User: The target is a 3-keto-disaccharide hydrolase domain-containing protein from unclassified Planctomycetota.

Target sequence: MPKDFSNQLTGKGSLGEWEVIKDDTAPSIPNVIAQTSQEYFGYHFSMAVNEKEIYDDFELAVKFKGVKGREDQGGGPVWRYQDADNYYIARANPLENNFRVYKVVNGNRLQMDSARLNVNGNEWHTIKIIARKVQIQCFYDGQPCLDVSDGTFQKGKIGLWTKADAVTYFDDLEVRPIE

Starting nanobody, numbered sequentially: QVQLVESGGGPVEAGGSLRLSCAASGRTDLSLTMAWFRQAPGKEREFLSVLIEDSRTPSIADSVKGRFTMSRDPAKITVYLQMNGLKPEDTAVYYCAATDGDNWRRFGLPSFYADWGQGTQVTVSS

In silico complex, binder last:
Amino acid sequence: MPKDFSNQLTGKGSLGEWEVIKDDTAPSIPNVIAQTSQEYFGYHFSMAVNEKEIYDDFELAVKFKGVKGREDQGGGPVWRYQDADNYYIARANPLENNFRVYKVVNGNRLQMDSARLNVNGNEWHTIKIIARKVQIQCFYDGQPCLDVSDGTFQKGKIGLWTKADAVTYFDDLEVRPIE
Amino acid sequence: QVQLVESGGGPVEAGGSLRLSCAASGRTDLSLTMAWFRQAPGKEREFLSVLIEDSRTPSIADSVKGRFTMSRDPAKITVYLQMNGLKPEDTAVYYCAATDGDNWRRFGLPSFYADWGQGTQVTVSS
């Protein structure tokens, strides 16, 4: 488990395996944050949540590599996290070639928007979120892809997210508050 | 609104197999959670299985685990219920249901699902 992060789960099954490991392909060599568990049951969202600070409006960016998974691959950032059943996510999926933004409300995941685009597995990509009050803009590799308006959550913690058996590496998680 | 149409029901002998289909139409631009329920005469609707949005692995009710499984076609507009080792107790109307959310605590509740098919009759003779 990375420093200052807690292990969290939405749904069924065991907590994920979140580790700091070395990867020679890392954007910031040598260390990455990795979710490596492939133990899952149906509805299973593994998270590493930073417990240090809360944010309301911000730019949030992370790089990820979808390493493997048969049920799912990829992942992305969590923001305005309240608890394991209440937060926003954006995630890119190499198996499905899409980029989606969701909210999870009382454990109910609701898709807010979706873009079809190529998501190459086993390569590093960047997801960026700009949250200004109810406006949420999501970028994939610098390209603006999703733009939604939602007022369900106003502030909270940030984190990292994977689904099911997805093995995903993350690097360069950065948040910049918008004052 | 999503329209759901079940098919594949009918009479079958005990120990036999059936494959039910449920085709979705209408608002197929949504990733849907889709489920199978059944209702025997005089009984409440019983949850059987669910596939959430983009999942490939169903959650199956304990009562039919090992005999029933659920799958989805690659276009994600049709789901199937494969029923093996059928028993007279499996005689019921089988329903397909859908919603645009997923919630593991509520998958077994009929009220969670916004859209329902008309049902298909399965009759298992001894």

All structures and binding effects discussed here are computed predictions rather than measurements.

What happens if the nanobody gets R to P at position 56, D to Q at 100 and G to S at 101?

Model: This mutant is predicted to destabilize the complex greatly. In the starting design, R56 in CDR2 hydrogen-bonds through its backbone to target E71, while D100 and G101 in CDR3 only graze target R109 and L110. The mutant has no reliable placement, so its contacts are unknown.

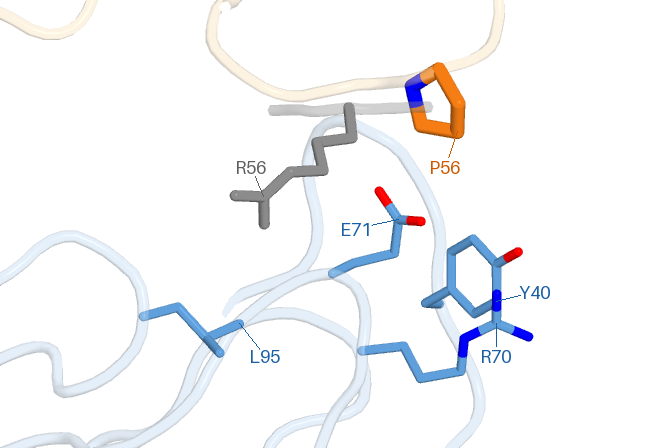
R to P at 56 near target R70 and E71, with the old side chain gray, the new one orange and target residues blue. Throughout, dashed lines are the polar contacts of just the one model drawn; the description keeps to bonds found in a majority of the models.

User: What about R to Q at 56 and R to N at 105?

Model: Strong destabilization is predicted, with no trustworthy pose. Both substitutions remove a positive charge, and asparagine cannot reproduce the salt bridge from R105 to target D85, which may contribute.

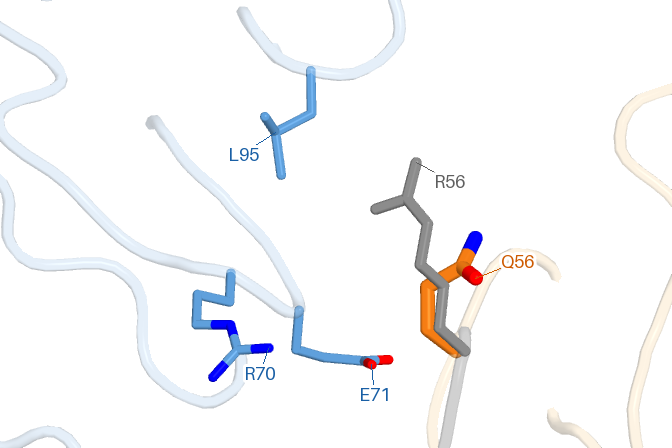
R to Q at 56, laid onto the earlier pose near target R70, E71 and L95.

User: And D to Q at 100, N to L at 103 and R to L at 106?

Model: These are predicted to stabilize the complex, giving the best design so far. Like the asparagine, L103 rests against target G107 and N108, but a backbone hydrogen bond to target N108 replaces the bond to target N106. Q100 stays peripheral, position 106 has no lasting contact, and R105 loses its salt bridge. The contacts don't clearly explain the gain.

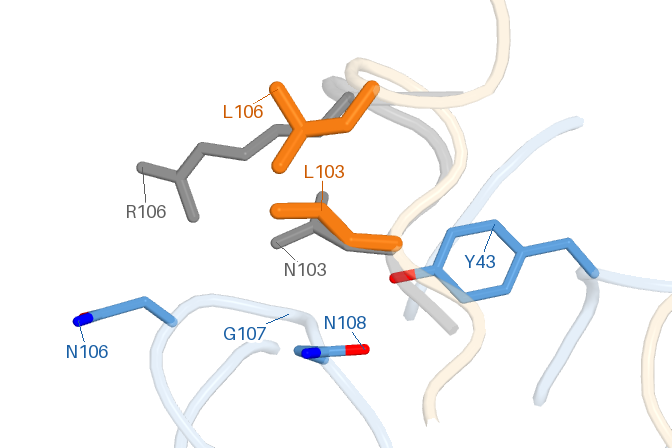
N to L at 103 and R to L at 106, with target Y43, G107 and N108.

User: From there, what about S to R at 55, D to H at 102 and L to W at 103?

Model: The complex is predicted to be much less stable, and the pose is uncertain. S55 had hydrogen-bonded to target E71 and K163, and D102 formed a salt bridge with target R109. Histidine gives up that negative charge, while arginine and tryptophan may be too bulky.

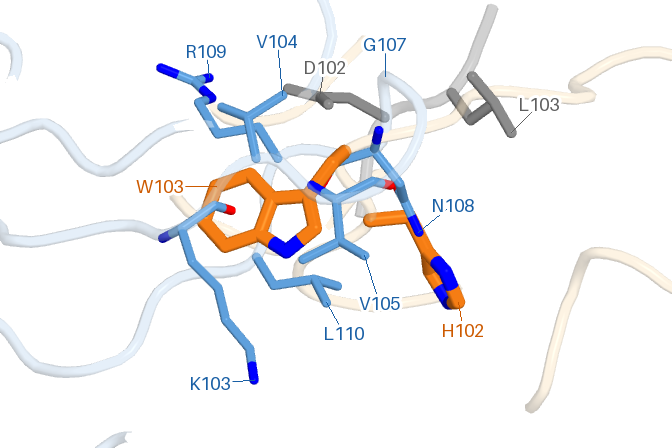
L to W at 103 and D to H at 102, laid onto the earlier pose near target G107, N108 and R109.

User: How about S to E at 31, D to F at 54 and W to M at 104?

Model: They are predicted to destabilize the complex sharply, leaving no dependable pose. Previously, S31 hydrogen-bonded to target R100, D54 paired with target R91, and W104 lay against target K12 and Y43. Losing an acid and a broad aromatic ring could both matter.

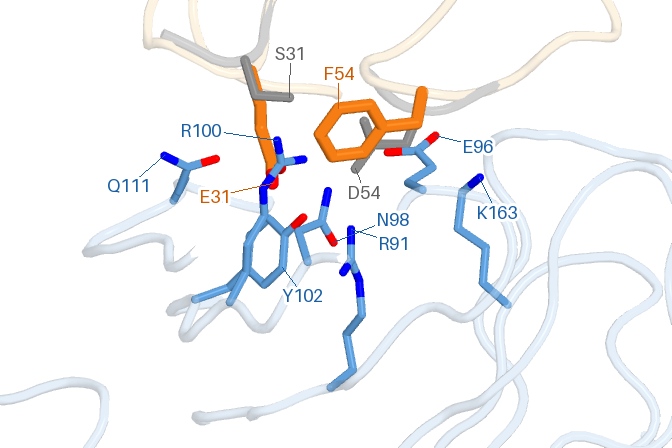
D to F at 54 and S to E at 31, laid onto the earlier pose near target R91, R100 and K163.

User: What about I to A at 52, Q to I at 100 and F to Y at 112?

Model: A large loss of stability is predicted, and the binder cannot be placed reliably. Alanine may fall short of target G42, which I52 touched. Q100 and F112 made only glancing contacts, so the old interface explains little.

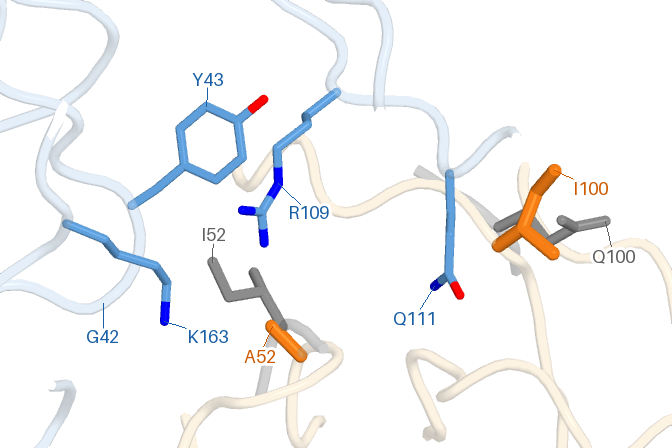
I to A at 52 and Q to I at 100, with target G42, Y43 and Q111.

User: And R to P at 56 with G to S at 101?

Model: This pair is predicted to destabilize the complex severely, with the pose unresolved. R56 lay against target E71 and L95 and made a backbone hydrogen bond to E71, whereas G101 only brushed the target. Proline restricts the backbone and lacks an amide hydrogen, but its effect isn't isolated.

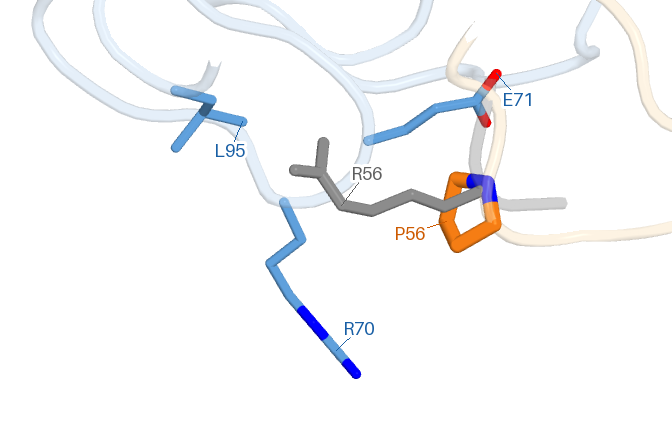
R to P at 56, with target R70, E71 and L95.

User: What about G to R at 101 and L to N at 103?

Model: Together they are predicted to stabilize the complex greatly, and this becomes the best design so far. Where glycine offered almost nothing, R101 hydrogen-bonds to target N108 and lies against target L110. N103 adds bonds to the backbone of target N106 and G107. Binder D102 regains a backbone-to-backbone bond with target R109 while losing two other bonds, and R105 recovers its salt bridge. A closer CDR3 fit plausibly explains the gain.

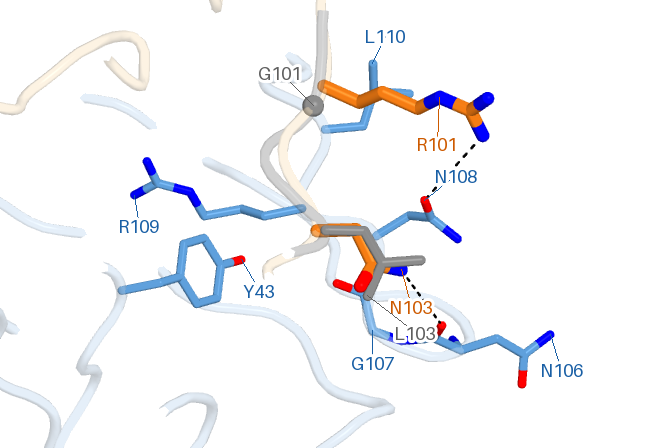
L to N at 103 and G to R at 101, with target N106, G107, N108 and L110.

User: On that design, what about R to I at 56, T to I at 57 and Q to F at 100?

Model: The prediction is a much less stable complex. I56 keeps the backbone bond to target E71 but loses arginine's bond to target R70. I57 still touches target Y40 but loses both of threonine's bonds to E71, and F100 makes little contact. Binder D54 also loses its salt bridge to target R109. Greasy side chains seem poorly suited to this polar patch.

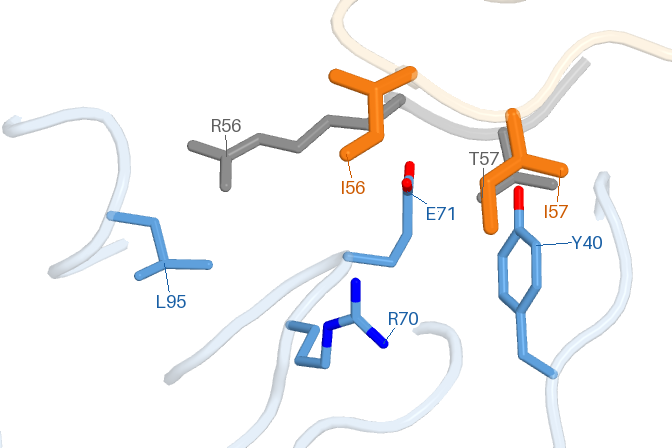
T to I at 57 and R to I at 56, with target Y40, R70 and E71.

User: And S to D at 55 with R to P at 56?

Model: These are predicted to destabilize the complex heavily, and no credible pose emerges. S55 hydrogen-bonded to target E71, which aspartate could repel, and proline removes the arginine that reached target R70 and L95.

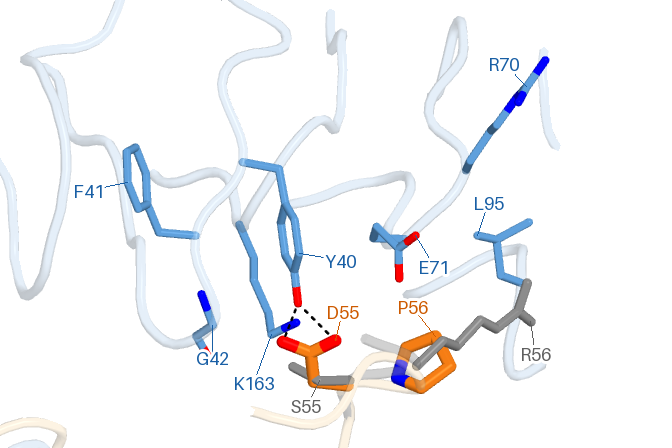
S to D at 55 and R to P at 56, with target R70, E71 and K163.

User: What about R to P at 56, T to R at 57 and R to E at 101?

Model: Major destabilization is predicted, without a reliable pose. The substitutions replace two residues bonded to target E71 and reverse the charge of the one bonded to target N108. Any could be responsible.

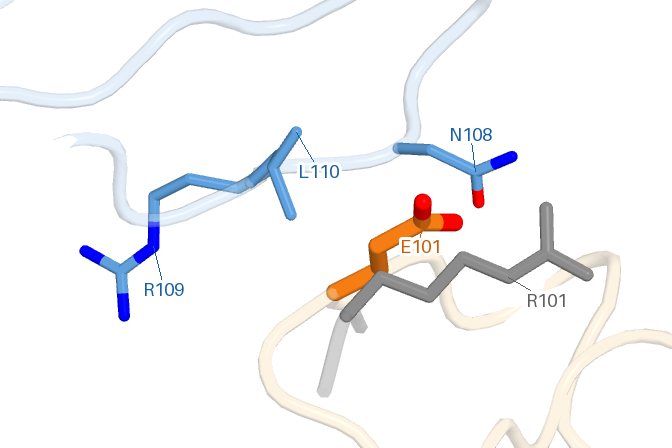
R to E at 101, with target N108, R109 and L110.

User: How about S to I at 31, R to S at 101 and N to L at 103?

Model: This mutant is predicted to stabilize the complex, making it the best design so far. The pose shifts. S101 keeps a hydrogen bond to target N108, and L103 gives up asparagine's side-chain bonds but reaches target Y43. I31 loses serine's bonds to target R100 and Q111, yet elsewhere in CDR1, D29 bonds to both through its backbone and R27 forms a salt bridge with target D113. These gains may outweigh the losses, which include binder E53's contacts with target Y102.

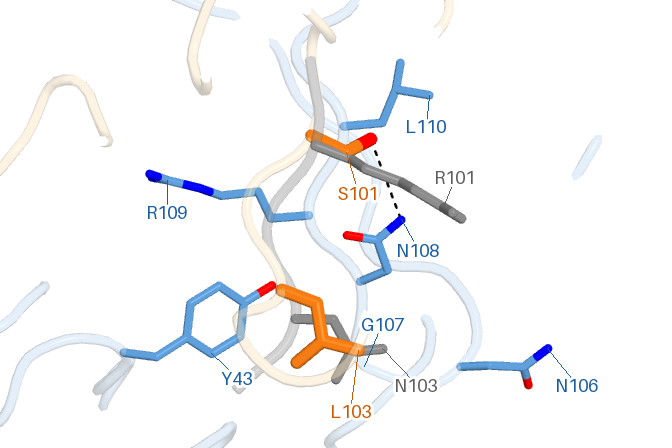
N to L at 103 and R to S at 101, with target Y43, G107 and N108.

User: Building on that, what about L to S at 32 and L to Q at 103?

Model: The pair is predicted to destabilize the complex substantially. S32 swaps leucine's packing against target Q111 for a hydrogen bond. Q103 still touches target N108 but loses the backbone bond to it, along with contact with target Y43 and G107. Reduced packing is a plausible cause.

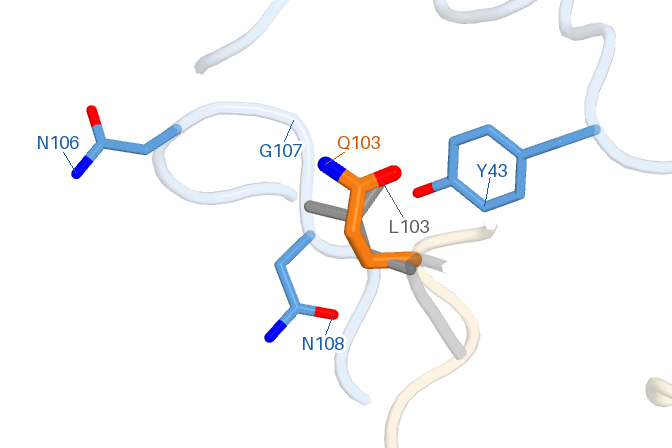
L to Q at 103, with target Y43, G107 and N108.

User: And S to D at 101, L to S at 103 and L to V at 106?

Model: A far less stable complex is predicted. The pose shifts, and D101 bonds to the backbone of target Q111 instead of to N108. S103 bonds to target N108 but no longer reaches Y43 or G107, while V106 stays marginal. Binder R27 loses its salt bridge to target D113, and new bridges elsewhere apparently don't compensate.

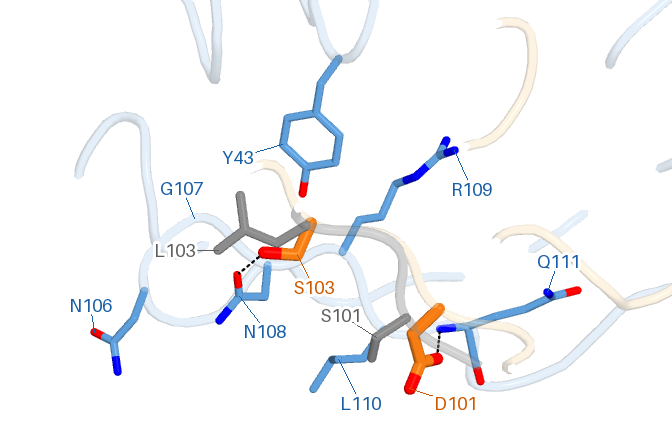
L to S at 103 and S to D at 101, with target Y43, N108 and Q111.

User: What about S to E at 101, L to V at 103 and L to S at 106?

Model: They are predicted to destabilize the complex by a wide margin. E101 keeps the hydrogen bond to target N108, but neither V103 nor S106 holds a lasting contact. Since leucine at 106 only grazed the target, the lost contacts at 103 are the likelier cause.

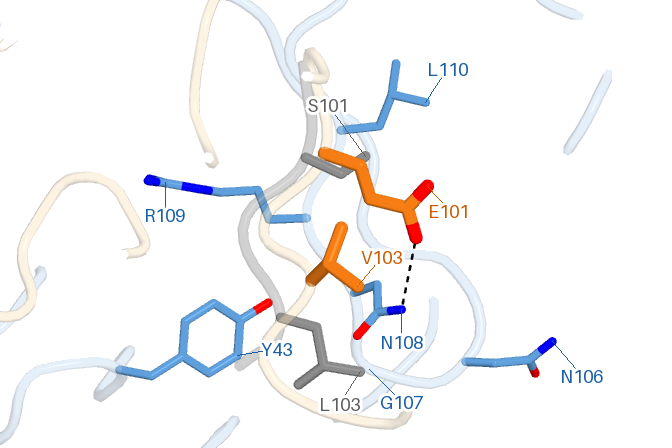
S to E at 101 and L to V at 103, with target Y43, G107 and N108.

User: Which design is best overall, and what does this target want?

Model: The best has S to I at 31, D to Q at 100, G to S at 101, N to L at 103 and R to L at 106. It is predicted to form a much more stable complex than the start, with a confidently modelled interface.

Final sequence: QVQLVESGGGPVEAGGSLRLSCAASGRTDLILTMAWFRQAPGKEREFLSVLIEDSRTPSIADSVKGRFTMSRDPAKITVYLQMNGLKPEDTAVYYCAATQSDLWRLFGLPSFYADWGQGTQVTVSS

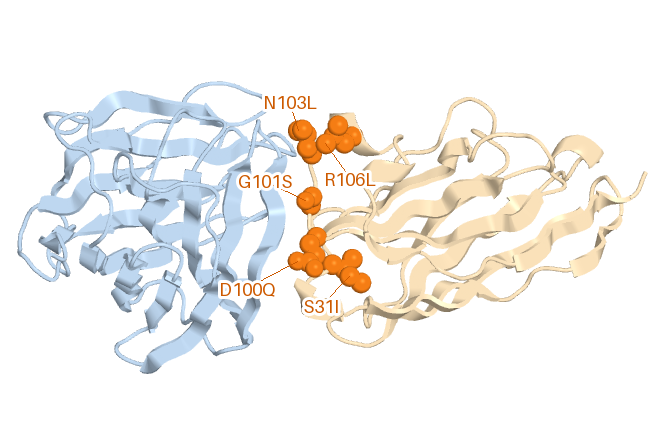
The final complex, with the target pale blue, the binder pale orange and side chains that differ from the start as orange spheres.

The predictions favor a CDR3 fitted along target G107 to Q111. Binder Q100 bonds to the backbone of target Q111, and serine or arginine at 101 bonds to target N108. An acid at 102 pairs with target R109, leucine or asparagine at 103 covers target G107 and N108, and W104 lies against target K12 and Y43. In CDR1, they favor R27 opposite target D113 and leucines at 30 and 32 against target Q111. In CDR2, acids at 53 and 54 meet target R100, R109 and K163.

They disfavor mutants that replace the polar residues at binder 55 to 57, put an acid at 101, or put tryptophan, glutamine, serine or valine at 103. Every substitution comes with others, so these preferences are inferred from combinations.